# Mutations in a nanobody designed against ribosomal protein uS8

The target is small ribosomal subunit protein uS8 from Gammaproteobacteria.

Target sequence: MSMQDPISDMISRVKNAQSRGHKEVLFNSSKIKLGICKVLESKGYIKQVEVIGEKPKEEIKVILKYFEDAPVIKEFNRASKPGLRKYFSFDQIPLVKGGLGTAIMTTSKGIISSDQAKKEKLGGELICTVF

Starting nanobody, numbered sequentially along the chain: QVQLVESGGGLVQAGGSLRLSCAASGYTSSIDGMGWYRQAPGKERELVAGIIRPTGNTYYADSVKGRFTISRDNAKNTVYLQMNSLKPEDTAVYYCAALSSARGYGFYWGQGTQVTVSS

Predicted starting complex, target first:
Amino acid sequence: MSMQDPISDMISRVKNAQSRGHKEVLFNSSKIKLGICKVLESKGYIKQVEVIGEKPKEEIKVILKYFEDAPVIKEFNRASKPGLRKYFSFDQIPLVKGGLGTAIMTTSKGIISSDQAKKEKLGGELICTVF
Amino acid sequence: QVQLVESGGGLVQAGGSLRLSCAASGYTSSIDGMGWYRQAPGKERELVAGIIRPTGNTYYADSVKGRFTISRDNAKNTVYLQMNSLKPEDTAVYYCAALSSARGYGFYWGQGTQVTVSS
């Protein structure tokens, strides 16, 4: 995995840890990664997220969530990439699985879910999708 | 192929309750989620409530949180939408939908059931 896209790296680490049935996964902290994980937590895709350690070596610890021995996250995909950014107005944010999944956005008010972005009428960059 | 049969719509006074049900049949093993969408005249169809396999995770639109409850009976491949404290703005055609993983994810739709809430 290239370190040119730390968000794709995080997504891969989460997906790999889930496929192996691990209780938790750690990766280097950043404001964007933490924001994404906070949306995942609020939407119920992960059990818990916390920041451990001290700057500049903070890490994010994600407690993964399983239900009846199956991972809660079925899909977790990168949307916008370095070199090919994807921006949408609030009313044009693509639905994930007809609305049953979640798009995660960077907006002027931070990193929020697509339904929160629509509610607050905020456009922004589509970072990733989860289902 | 998946077939969806809806029931439970009707006319109710504000503050009242209705329970919608949607039975799925056919190739139901491919269903990864089911939900209720609604469309009022002149408005876009919106997701009201959804429930996802295998987790049982649920989604509710903000306008219905605390009033509507989605549940499912896996033995019958049926989802229910309990609608309490109904308001005139809940008036719409309610559609059951099933998200199937077969052939690259697609939706199957019921024919819709009218819910009318009088003031």
């Amino acid at each position: 995995m290239s370190m040119q896209d730390p968000i794709s790296d995080m997504i891969s680490r989460v997906k790999n840890a889930q496929s192996r049935g691990h209780k938790e996964v750690l990766f280097n902290s950043s404001k964007i990664k933490l924001g994404i994980c906070k949306v995942l937590e609020s939407k119920g895709y992960i059990k818990q997220v916390e920041v451990i350690g001290e700057k500049p070596k903070e890490e994010i610890k994600v407690i993964l969530k399983y239900f009846e021995d199956a991972p809660v996250i079925k899909e977790f995909n990168r949307a916008s990439k370095p070199g090919l950014r994807k921006y949408f107005s609030f009313d044009q944010i693509p639905l994930v699985k007809g609305g049953l999944g979640t798009a995660i956005m960077t907006t002027s008010k931070g990193i929020i879910s697509s339904d929160q972005a629509k509610k607050e009428k905020l456009g922004g960059e589509l970072i990733c999708t989860v289902f | 192929q998946v077939q969806l049969v809806e029931s439970g719509g009707g006319l109710v006074q504000a503050g009242g309750s209705l329970r919608l049900s949607c039975a799925a049949s056919g190739y139901t093993s491919s269903i990864d989620g089911m939900g209720w969408y609604r469309q009022a005249p002149g408005k876009e169809r919106e997701l009201v409530a959804g429930i996802i396999r295998p987790t049982g995770n649920t989604y509710y639109a903000d306008s219905v949180k605390g009033r509507f409850t989605i549940s499912r009976d896996n033995a019958k491949n049926t989802v229910y939408l309990q609608m309490n404290s109904l308001k005139p703005e809940d008036t719409a055609v309610y559609y059951c939908a099933a998200l199937s993983s077969a052939r690259g994810y697609g939706f199957y739709w019921g024919q819709g059931t009218q819910v009318t809430v009088s003031s």

All structures and effects on binding described here come from computation, and none has been measured.

## G33M, P54N and Y105V

The first mutant changes G to M at position 33, P to N at position 54 and Y to V at position 105. It scores below the parent, meaning the best design so far, and has no reliable modelled placement. In the parent, Y105 of CDR3 rests against target K97 and F131, while G33 and P54 only graze uS8. Losing the aromatic ring may contribute.

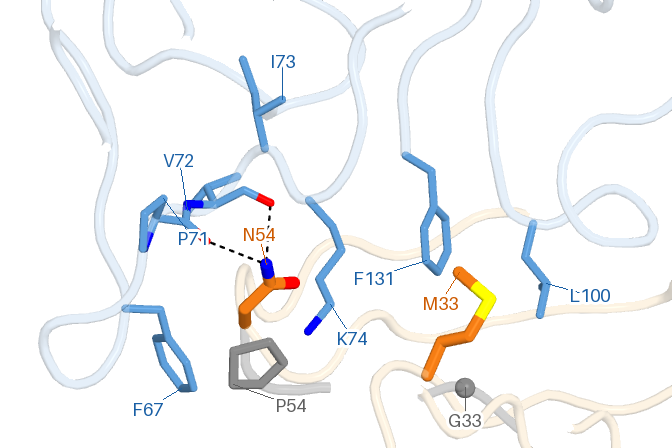
Positions 54 (P to N) and 33 (G to M) with target F67, V72, K74 and L100, showing old side chains in gray, new ones in orange and target residues in blue. Throughout, dashed lines are the polar contacts of just the one model drawn; the text counts only contacts that most of the models share.

## P54D, L99Y and F107R

Mutating P to D at position 54, L to Y at position 99 and F to R at position 107 is predicted to impair binding, and the docking becomes uncertain. The parent's L99 and F107 both contact target K97 and L100. Arginine plausibly suits this site poorly, bringing positive charge toward a lysine and a nonpolar surface.

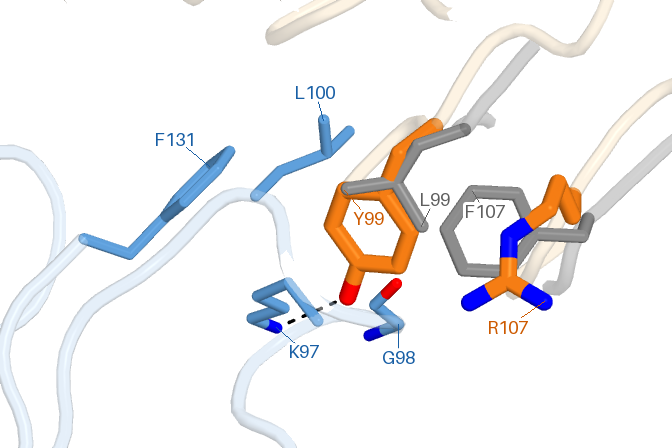
Positions 99 (L to Y) and 107 (F to R) with target K97, G98, L100 and F131.

## G33N, T55A and L99M

With G to N at position 33, T to A at position 55 and L to M at position 99, the mutant ranks lower. T55 in the parent's CDR2 meets target F67 and V72, and alanine offers them less surface. No dependable structure emerges to show which mutation matters.

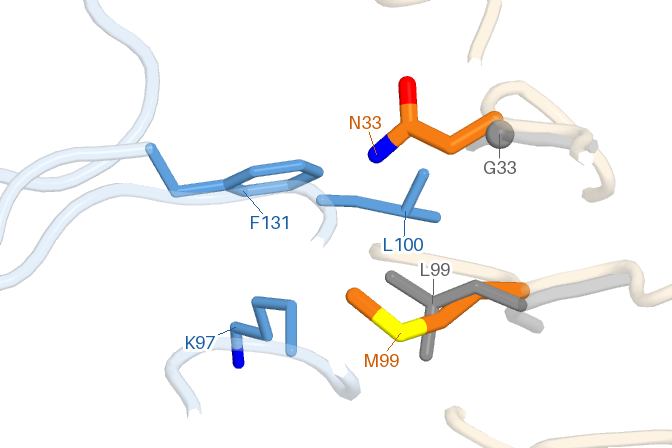
Positions 99 (L to M) and 33 (G to N), overlaid on the parent's pose, with target K97, L100 and F131.

## G33K, Y59K and Y105S

Changing G to K at position 33, Y to K at position 59 and Y to S at position 105 is predicted to diminish binding, leaving the arrangement unresolved. The parent's Y59 lies at the edge of target D115. Any attraction a lysine might gain there does not rescue a mutant that also gives up the Y105 ring.

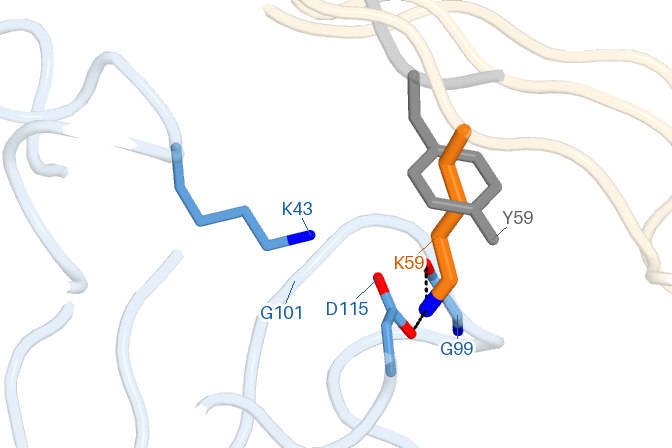
Position 59 (Y to K) with target K43, G99, G101 and D115.

## R53V and L99Y

This mutant carries R to V at position 53 and L to Y at position 99, and it scores below the parent, without a trustworthy pose. R53 only brushes target K74, whereas L99 sits against target K97, L100 and F131. The larger, more polar tyrosine may fit that space badly.

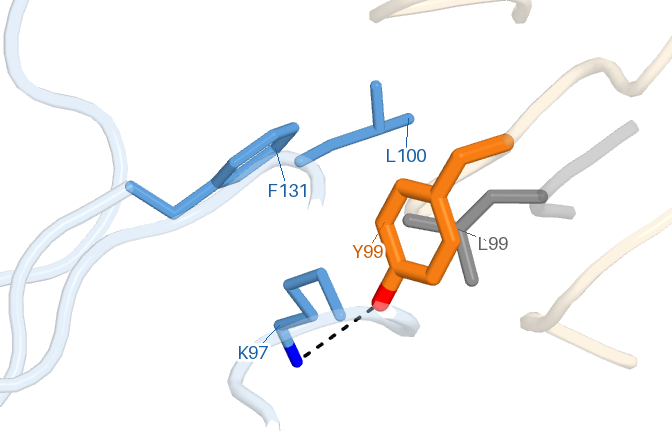
Position 99 (L to Y) with target K97, L100 and F131.

## G50K and T55N

After G to K at position 50 and T to N at position 55, the modelled interaction gets weaker and its geometry is uncertain. G50 lies just within reach of target L100, where a long, charged chain could be hard to accommodate. Asparagine also removes the threonine methyl group near target F67 and V72.

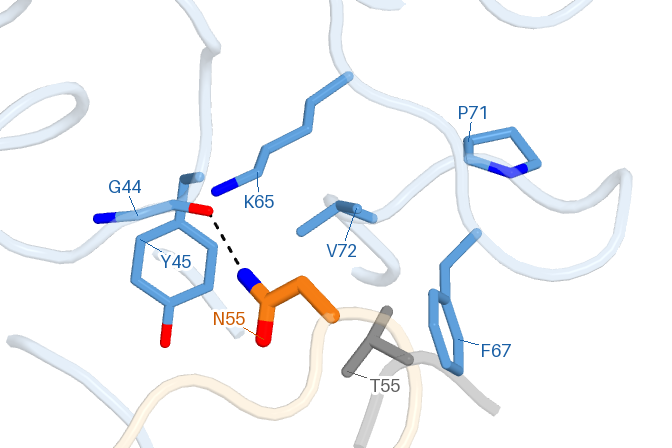
Position 55 (T to N) with target Y45, F67 and V72.

## D32R and T55I

Mutating D to R at position 32 and T to I at position 55 gives a mutant that ranks lower and cannot be placed reliably. D32 in the parent's CDR1 touches target F131 and forms a salt bridge with target K74. Reversing its charge probably turns that attraction into repulsion, obscuring any effect of isoleucine.

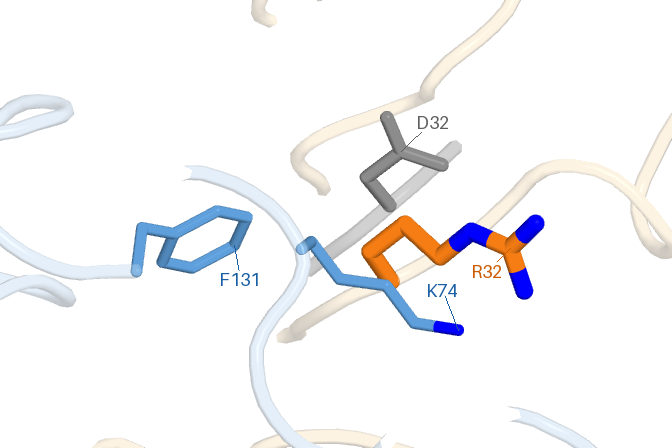
Position 32 (D to R) with target K74 and F131.

## R53V and P54S

Combining R to V at position 53 with P to S at position 54 is predicted to improve binding. Residue 53 trades a faint contact with target K74 for one with F67. S54 hydrogen-bonds to the backbone of target V72, which proline could not do, and binder N57 gains a bond to the backbone of target K43. Both mutations carry forward. Since the same valine ranked lower alongside Y99, that tyrosine now looks the likelier liability.

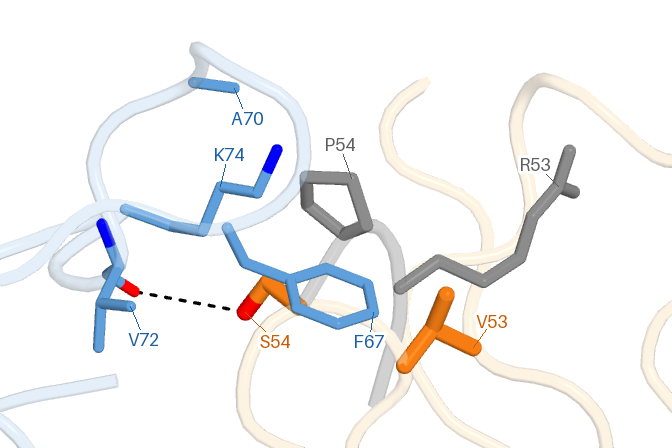
Positions 54 (P to S) and 53 (R to V) with target F67, A70, V72 and K74.

## S54N and Y105N

With S to N at position 54 and Y to N at position 105, the mutant scores about level with the parent, which is retained. N54 keeps the bond to target V72 and adds contact with V72 and K74, while binder T55 reaches target Y45. N105 loses the tyrosine's contacts with target E75, K97 and F131. The gains and losses may cancel.

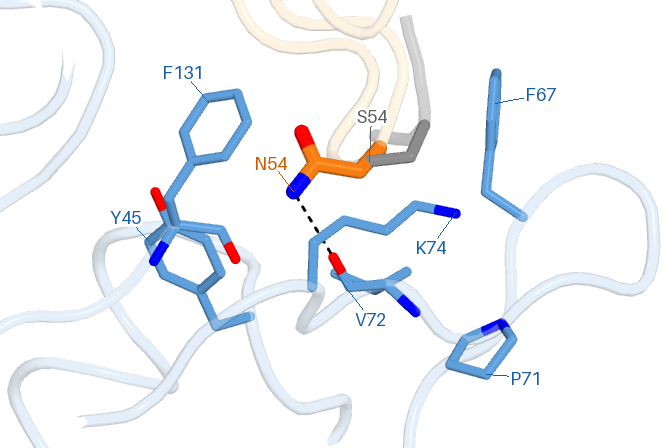
Position 54 (S to N) with target Y45, F67, V72 and K74.

## D32E and N57S

Changing D to E at position 32 and N to S at position 57 is predicted to boost binding. In this parent D32 contacts only target F131, and the longer glutamate reaches K74 as well. S57 preserves the bond to the target K43 backbone, and binder T55 settles against target G44 and Y45. The added contacts seem to outweigh a new approach of like charges, binder K65 and target K119. Both mutations are kept.

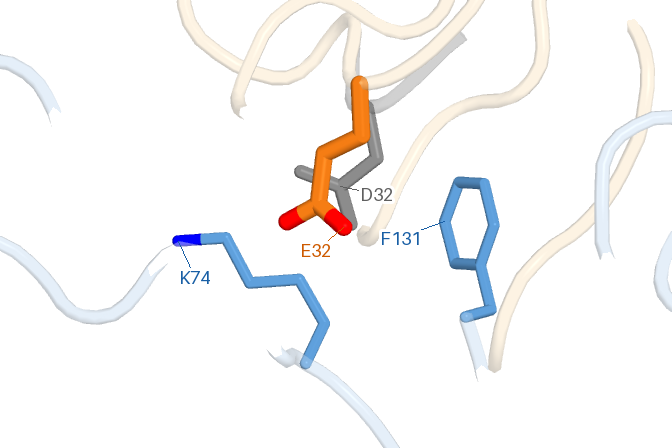
Position 32 (D to E) with target K74 and F131.

## E32F, T55I and A102S

With E to F at position 32, T to I at position 55 and A to S at position 102, the modelled interaction gets much stronger. F32 retains target K74 and F131 and adds F67, so an aromatic ring appears to suit this site. I55 presents more nonpolar surface to target G44 and Y45, while residue 102 makes no lasting contact in either form.

Binder S54 gains a backbone hydrogen bond to target K65, L47 reaches target G98, and I52 moves from target F131 to L100. Binder Y37 and S57 lose their bonds to the target backbone. All three mutations enter the parent, with their separate contributions unresolved.

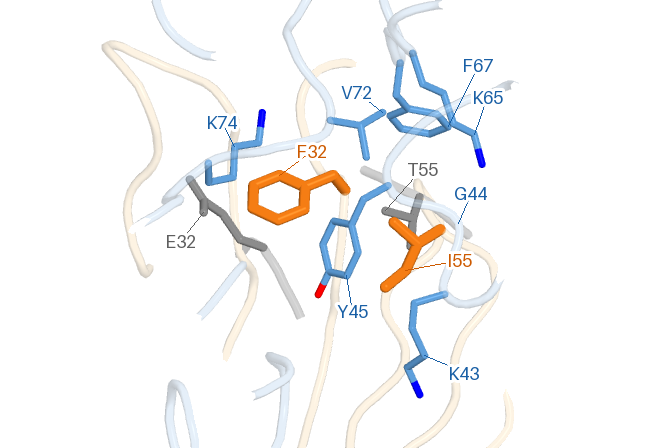
Positions 55 (T to I) and 32 (E to F) with target G44, Y45, F67 and K74.

## G33A and S54P

The mutant with G to A at position 33 and S to P at position 54 scores far below the parent and has no convincing pose. G33 makes no stable target contact, but S54 lies against target F67 and V72 and bonds to K65 through its backbone. Proline's rigid ring could disturb that geometry.

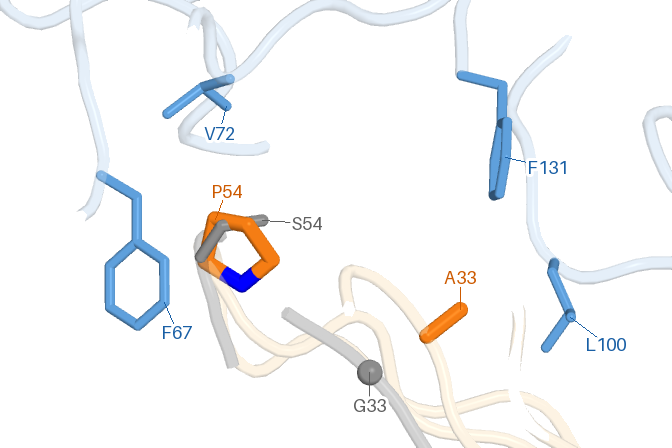
Positions 54 (S to P) and 33 (G to A) with target F67, V72, L100 and F131.

## V53R and S54K

Mutating V to R at position 53 and S to K at position 54 is predicted to impair binding severely, and the placement becomes doubtful. Both parent residues nestle against target F67. Two long, positive side chains probably fit poorly on this nonpolar patch flanked by target lysines.

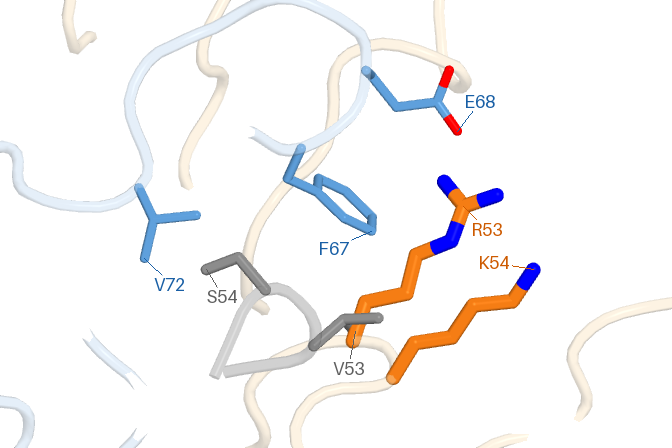
Positions 54 (S to K) and 53 (V to R), overlaid on the parent's pose, with target F67, E68 and V72.

## Y59F and Y105R

With Y to F at position 59 and Y to R at position 105, the mutant ranks much lower. F59 keeps the contact with target G99, which points to position 105 as the likelier cause. In this parent, Y105 lies against target K74, E75 and F131 and hydrogen-bonds to E75 and K97, whereas R105 holds no lasting contact. Binder S54, L99 and S101 also lose their links to target K65, F131 and K74, respectively.

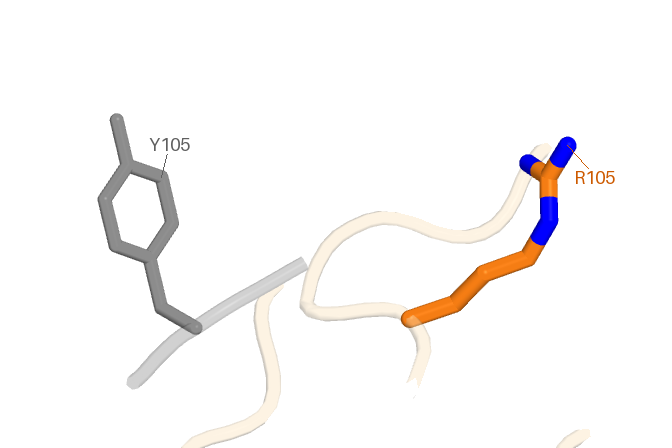
Position 105 (Y to R), with the parent overlaid on the new pose and no target residue near enough to draw.

## Y59V, S101E and Y105L

Changing Y to V at position 59, S to E at position 101 and Y to L at position 105 is predicted to diminish binding sharply. L105 still touches target K74, E75 and F131 but cannot make the tyrosine's hydrogen bonds, and V59 scarcely reaches target G99. E101 replaces a hydrogen bond to target K74 with a salt bridge, and binder F107 gains target L100, apparently without making up for those losses.

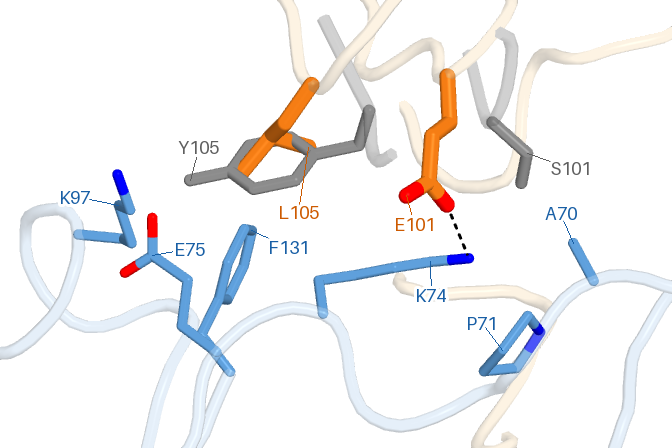
Positions 105 (Y to L) and 101 (S to E) with target K74, E75, K97 and F131.

## S54P, I55T and S102A

Restoring the starting residues, S to P at position 54, I to T at position 55 and S to A at position 102, makes the modelled interaction far weaker and its structure unreliable. S102 has no persistent target contact. The cost therefore more likely lies in CDR2, where S54 bonds to target K65 and I55 covers target G44 and Y45.

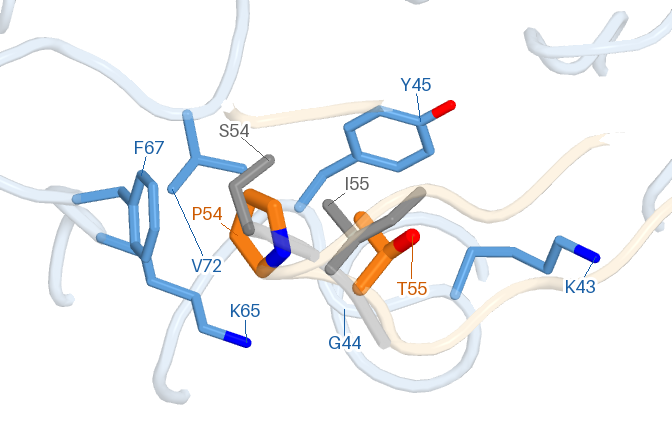
Positions 54 (S to P) and 55 (I to T) with target G44, Y45, K65, F67 and V72.

## I52V and Y105W

The mutant with I to V at position 52 and Y to W at position 105 scores below the parent. The nanobody shifts, and V52 meets target F131 in place of L100. W105 keeps the tyrosine's neighbours and its bond to target E75, but touches K97 without bonding to it. Binder L99 and F107 gain target K97, and Y37 regains its bond to target G98. These gains seem not to offset F32 leaving target F67, L47 leaving G98 and S54 losing its bond to K65.

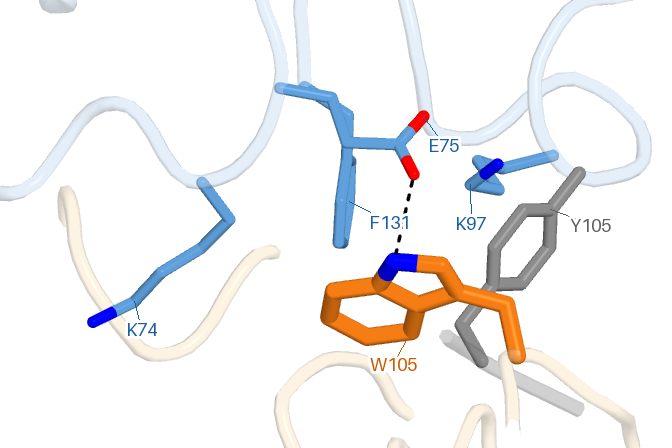
Position 105 (Y to W), with the parent overlaid on the new pose, beside target K74, E75, K97 and F131.

## The final design and what uS8 favors

The best design overall carries F32, V53, S54, I55, S57 and S102. It ranks far above the starting nanobody, and its interface is predicted with confidence.

Final sequence: QVQLVESGGGLVQAGGSLRLSCAASGYTSSIFGMGWYRQAPGKERELVAGIIVSIGSTYYADSVKGRFTISRDNAKNTVYLQMNSLKPEDTAVYYCAALSSSRGYGFYWGQGTQVTVSS

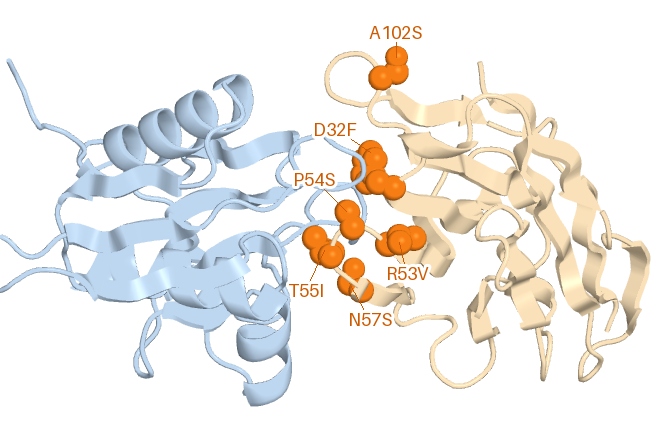
The final complex, with the target in pale blue, the binder in pale orange and side chains that differ from the start as orange spheres.

The predictions favor nonpolar cover of target F67, F131 and L100, supported by hydrogen bonds. Phenylalanine at binder position 32 spans target F67, K74 and F131. CDR2 does well with valine at 53 against F67, a small polar residue at 54 beside V72, and isoleucine at 55 over G44 and Y45. Binder L47, I52, Y59 and L99 cover the target stretch from G98 to L100, and D62 forms a salt bridge with target K118. In CDR3, S101 bonds to target K74, and tyrosine is favored at 105 once it bonds to both E75 and K97.

The predictions disfavor returning to proline at 54, replacing G33 or L99, and introducing positive side chains along this lysine-rich face. Every mutant changes several residues at once, so each preference remains an inference from combined effects.